The target is the phenylacetate pathway hotdog-fold thioesterase, with this sequence: MSPISDQERAERSSEAMLKDDHTTKGMGMSIDAVGPGRATLSMVVRKDHLNGHGSCHGGAIFTLADSAFAFACNSHNTITVAQHCSVTFLAPGREGDRLTATAREVTLAGRSGVYDVSVTRQDGVTIAEFRGLSRTVSGTHFEEPAA

The starting binder is an antibody Fv, numbered sequentially along each chain: VH: QVQLQQSDAELVKPGASVKISCKASGYNFELYMLHWAKQKPEQGLEWIGYIETDNGDTKYNEKFKGKATLTADKSSSTAYMQLNSLTSEDSAVYFCKRFFSSHWGQGTTLTVSS VL: DIQMTQSPASLSVSVGETVTITCRASENIANLNAWYQQKQGKSPQLLVYAADALYDGVPSRFSGSGSGTQYSLKINSLQSEDFGSYYCQHSFQNTWTFGGGTRLEIK

All structures and binding outcomes described here are computed predictions, not measurements.

The first candidate carries heavy-chain F100→N, replacing a CDR-H3 ring that rests on target A33. The mutation is predicted to make little difference to binding, so the starting design remains the running best. The asparagine hydrogen-bonds to the backbone of target V34, perhaps offsetting the lost packing.

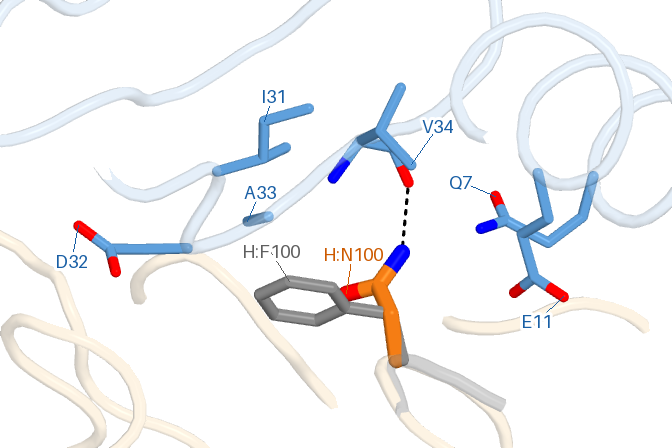
Heavy-chain F100→N near target A33 and V34, with the old side chain gray, the new one orange and target residues blue. Here and below, any dashes link polar atoms that lie close in one sampled model; the text counts only contacts that most of the models share.

Light-chain Y49→F removes the hydroxyl from a framework tyrosine that hydrogen-bonds to target Q7 and lies against Q7, V34 and G35. Modelling suggests that the binder retains its affinity, and the mutation is not kept. Only the packing against target Q7 survives, so the other contacts appear dispensable.

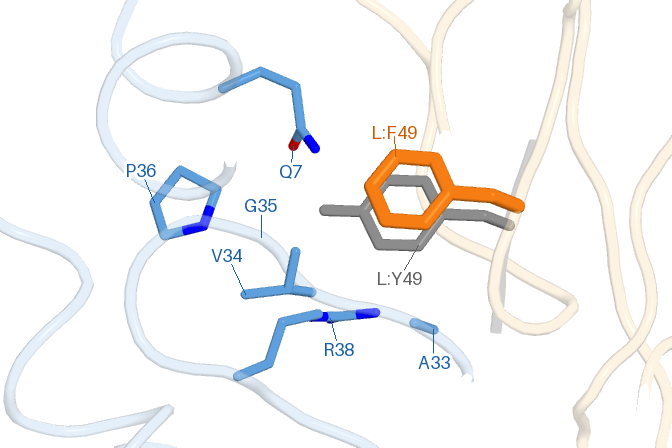
Light-chain Y49→F near target Q7, V34 and G35.

Light-chain F92→R replaces a CDR-L3 ring touching target S42, V44 and R98. The predicted complex is far weaker than that of the running best. No reliable pose emerges, but a positive charge beside target R98 would plausibly be repelled.

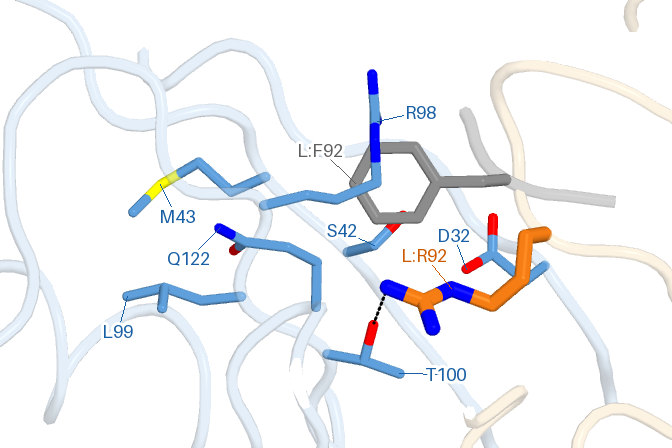
Light-chain F92→R near target S42 and R98.

Heavy-chain S101→Y enlarges a CDR-H3 residue that only grazes target E11. Predicted affinity rises, and this candidate becomes the running best. The tyrosine lies against target E11 and hydrogen-bonds to the V34 backbone. Its longer reach apparently outweighs losses elsewhere, including the salt bridge from heavy-chain R98 to target E11.

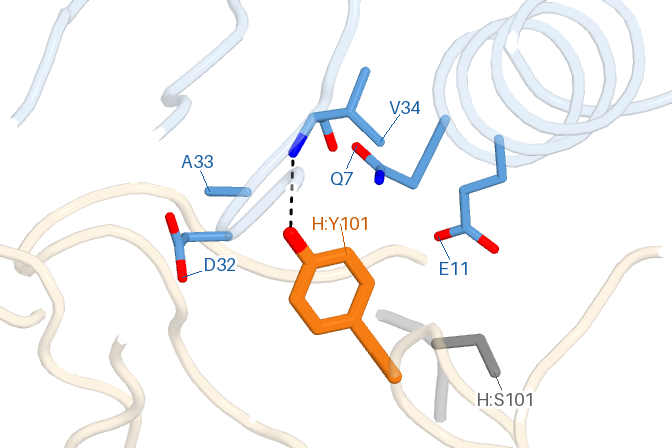
Heavy-chain S101→Y near target E11 and V34.

Heavy-chain N28→D charges a CDR-H1 position that has no stable target contact. The binder is expected to hold on far more loosely than the running best does. It cannot be placed with confidence, and the contacts offer no explanation.

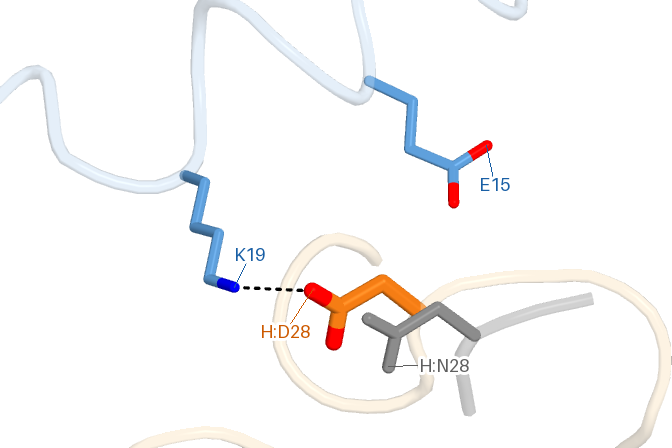
Heavy-chain N28→D near target E15 and K19.

The next candidate combines heavy-chain L31→V + F99→H + Y101→G with light-chain Q93→E. The heavy-chain residues touch target K19, I31 and E11 respectively, while the glutamine hydrogen-bonds to target G28, S30, D32 and S42. The computed verdict is strongly detrimental, with no dependable pose. Losing the tyrosine ring or placing an acid near target D32 could be responsible.

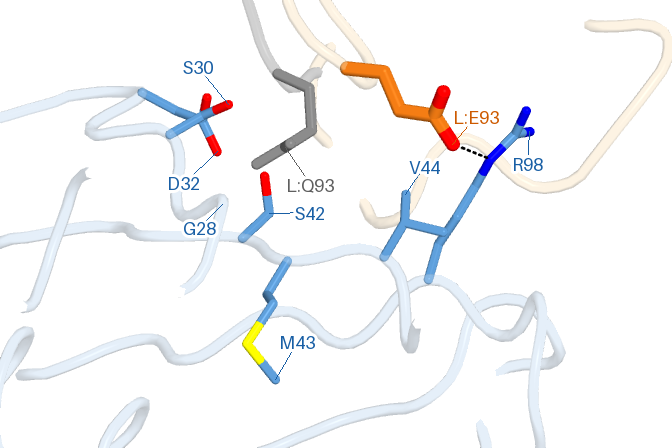
Light-chain Q93→E near target S30, D32 and S42.

Light-chain Y55→V + F92→Y alters a tyrosine that touches target Q7 and hydrogen-bonds to E11, together with the ring on target S42, V44 and R98. Adding the pair is predicted to weaken binding. The valine makes no stable contact and the new tyrosine keeps only target R98. This reduced coverage may outweigh the salt bridges that heavy-chain R98 gains with target E8 and E11.

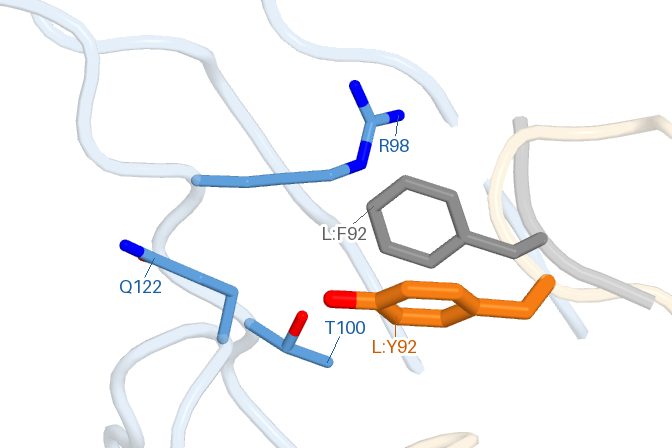
Light-chain F92→Y near target R98, with the old binder laid onto the new pose.

In CDR-L1, light-chain N28→W + L32→Y enlarges an asparagine touching target G124 and a leucine touching target D32 and T40. Modelling suggests a large loss of affinity and leaves the pose uncertain. There may be too little room for both rings.

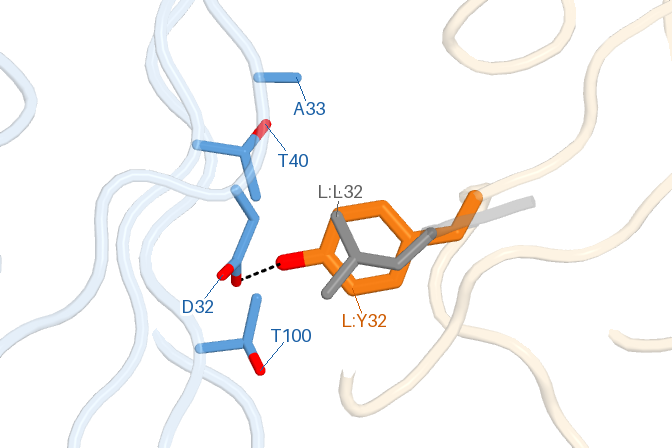
Light-chain L32→Y near target D32 and T40.

Heavy-chain Y101→N + light-chain D56→T replaces the tyrosine spanning target E11 and V34, and an aspartate that hydrogen-bonds to target S5 and touches Q7. The modelled complex is held far less tightly than the running best. The asparagine has no lasting contact and the threonine merely brushes target S5 and Q7, so both positions probably lose useful interactions.

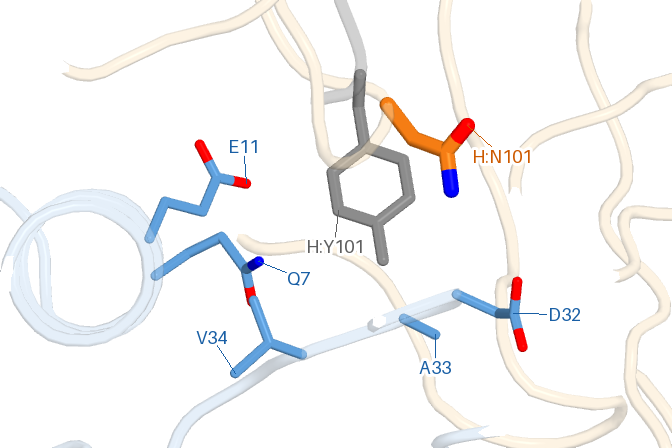
Heavy-chain Y101→N near target E11 and V34.

Another candidate joins heavy-chain F100→Y to light-chain A53→L + Y55→H + F92→L. In the running best, heavy-chain F100 sits among target E11, S14, I31 and V34. The alanine grazes target R38, and the two light-chain rings meet target Q7 and R98 respectively. Predicted affinity falls steeply, and without a trustworthy pose the cause is unresolved.

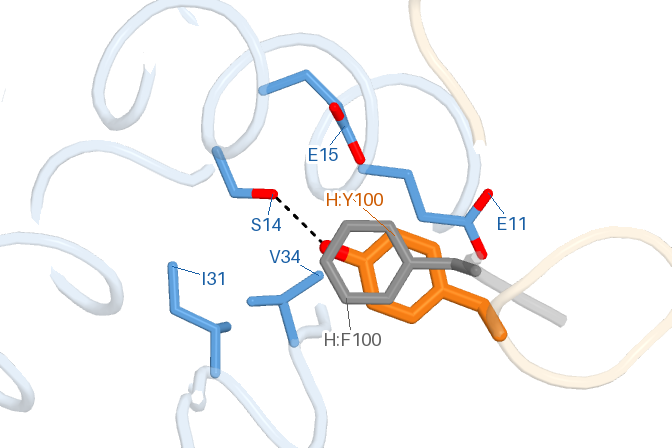
Heavy-chain F100→Y near target E11, S14, I31 and V34.

Light-chain N28→R + Y55→V changes the asparagine on target G124 and the tyrosine on target Q7 and E11. The binder is expected to hold on much more loosely, and its pose is uncertain. Both candidates with this valine fare poorly, which suggests that the ring matters, although neither isolates it.

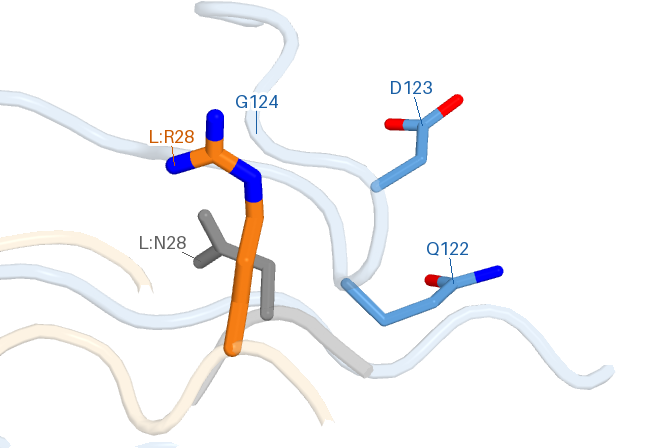
Light-chain N28→R near target Q122, D123 and G124.

Heavy-chain N28→D + L31→V + Y32→F + F100→P alters two loops. The asparagine has no stable partner, the leucine touches target K19, the tyrosine hydrogen-bonds to target E15, and the phenylalanine meets target E11, S14, I31 and V34. The computed verdict is beneficial, making this the running best.

The pose shifts, and heavy-chain D28 forms a salt bridge with target K19. The valine and new phenylalanine both reach target L18, while the proline rests on target I31 and D32. Since the aspartate is harmful alone, its salt bridge probably depends on the accompanying mutations.

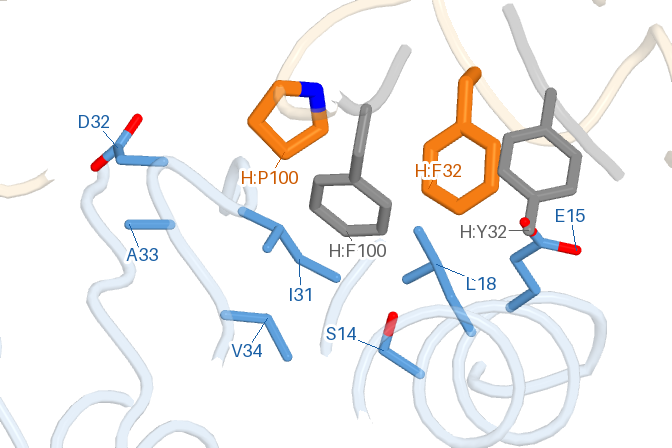
Heavy-chain F100→P + Y32→F near target E15, L18, I31 and D32.

Heavy-chain F32→K + Y101→N is next combined with light-chain L32→M + Y49→K. The heavy-chain pair contacts target E11, S14, E15 and L18, and the light-chain pair contacts target Q7, D32, A33, V34 and T40. These mutations are predicted to make binding far weaker. No pose is reliable, plausibly because three packing rings give way to polar or charged side chains.

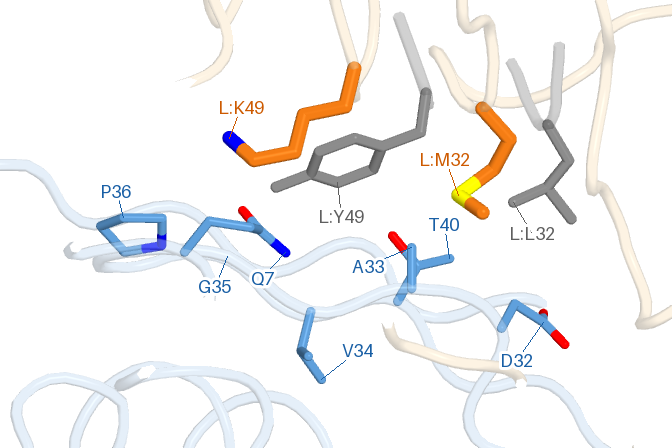
Light-chain Y49→K + L32→M near target Q7, D32, V34 and T40.

Heavy-chain D28→Q + F99→I and light-chain N28→E + A30→S together replace the partners of target K19, D32, the Q122 backbone and T100, in that order. Modelling suggests that the binder loses much of its affinity. The glutamine contacts target E15 and K19 without a salt bridge, and the isoleucine disengages. The glutamate touches target G124 without the former hydrogen bond, while the serine stays on target T100. The lost polar interactions may explain part of the decline.

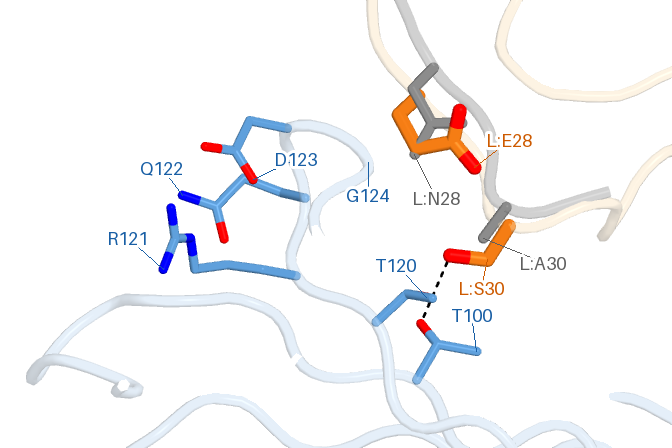
Light-chain N28→E + A30→S near target T100, Q122 and G124.

Heavy-chain F99→H + light-chain A30→N changes residues resting on target D32 and T100 respectively. The predicted complex is tighter than that of the running best, and both mutations are kept. The histidine only skims target I31 and D32, whereas the asparagine hydrogen-bonds to target T100 and the R121 backbone and touches T120. Heavy-chain R98 also regains its salt bridge with target E11. The amide, well suited to threonine hydroxyls and backbone groups, may contribute, but neither mutation is tested alone.

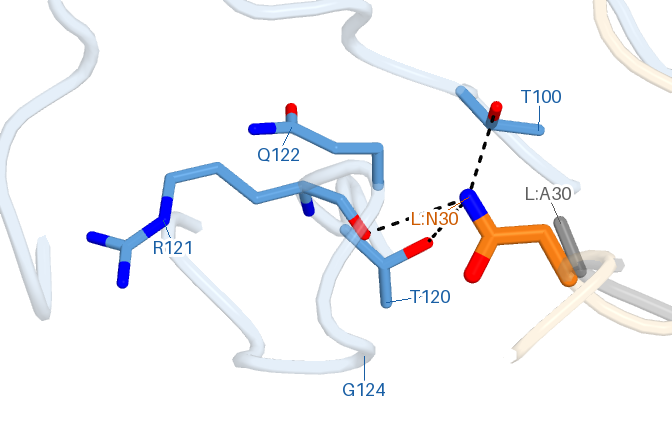
Light-chain A30→N near target T100, T120 and R121.

A further candidate pairs heavy-chain F32→L with light-chain N28→T + Y55→N + Q93→E. The original residues contact, respectively, target E15, Q122 and D123, Q7 and E11, and R98. Predicted affinity falls sharply. The leucine and new asparagine scarcely reach the target, the threonine keeps only target D123, and the glutamate stays against target R98 without a salt bridge. Shrinking two rings and losing a backbone hydrogen bond are plausible causes.

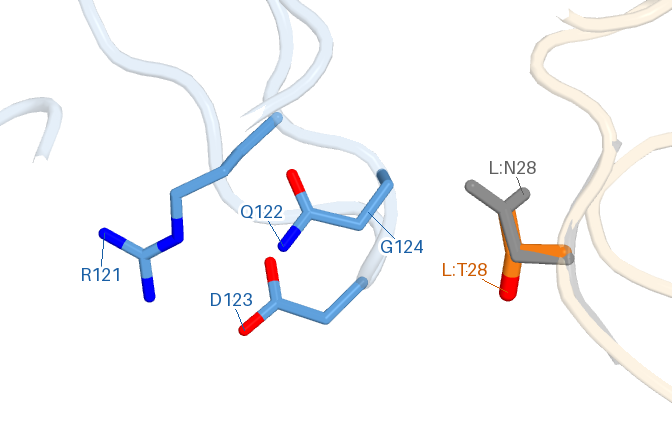
Light-chain N28→T near target Q122 and D123.

Heavy-chain Y101→M is tried with light-chain A50→S + Y55→F + S91→Y. The heavy-chain tyrosine touches target E11 and V34 and hydrogen-bonds to S14. Light-chain A50 grazes target A33 and R38, light-chain Y55 engages target Q7 and E11, and light-chain S91 has no stable partner. The binder is predicted to hold on more tightly than the running best does, and the mutations are kept.

The methionine lies across target E11, A33 and V34, and the new serine remains peripheral. The phenylalanine retains target Q7, and the new tyrosine reaches target D32. Heavy-chain H99 also gains a hydrogen bond to the target I31 backbone. Better packing may underlie the gain, though no single mutation can be credited.

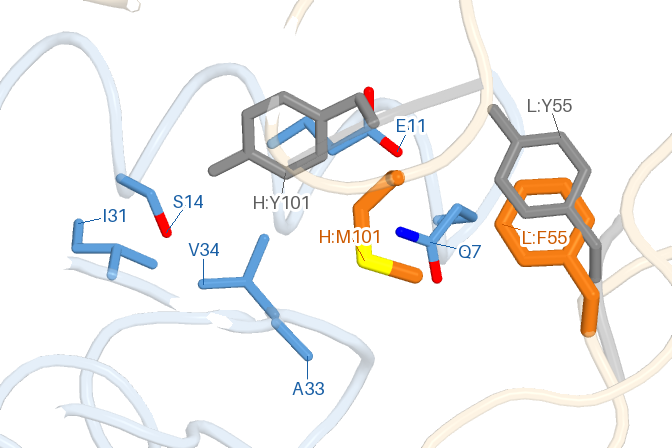
Heavy-chain Y101→M + light-chain Y55→F near target Q7, E11, A33 and V34.

This candidate is the best overall, with a confidently modelled interface and far better predicted binding than the starting design: VH: QVQLQQSDAELVKPGASVKISCKASGYDFEVFMLHWAKQKPEQGLEWIGYIETDNGDTKYNEKFKGKATLTADKSSSTAYMQLNSLTSEDSAVYFCKRHPMSHWGQGTTLTVSS VL: DIQMTQSPASLSVSVGETVTITCRASENINNLNAWYQQKQGKSPQLLVYSADALFDGVPSRFSGSGSGTQYSLKINSLQSEDFGSYYCQHYFQNTWTFGGGTRLEIK

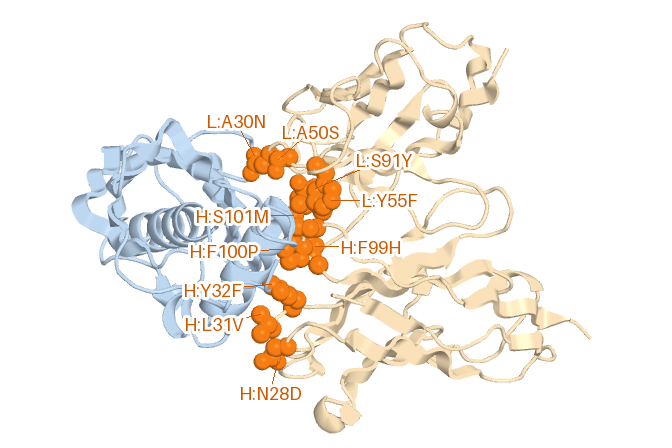
The whole final complex, with the target pale blue, the binder pale orange and side chains that differ from the start as orange spheres.

Along the target's helix, the predictions favor nonpolar packing flanked by complementary charges. Heavy-chain V31 and F32 cover target E15 and L18, while heavy-chain R98 pairs with target E11 and heavy-chain D28 with target K19. That aspartate is favored only with its accompanying mutations. Heavy-chain position 101 appears to need a large side chain, such as tyrosine or methionine, that spans target E11 and V34. Light-chain position 55 does best with tyrosine or phenylalanine against target Q7.

On the target's strands and adjoining loop, the favored designs use modest polar side chains. Heavy-chain H99 hydrogen-bonds to the target I31 backbone, and light-chain N28 and N30 engage target T100 and the backbone from T120 to Q122. Light-chain Y91 and F92 lay rings against target D32 and R98, and light-chain D52 pairs with target R38. The predictions disfavor arginine at light-chain position 92. Less certainly, because the evidence comes from combined mutations, they also disfavor replacing light-chain N28, an acid at light-chain position 93, small residues at heavy-chain position 101, and loss of the ring at heavy-chain position 32 or light-chain position 55.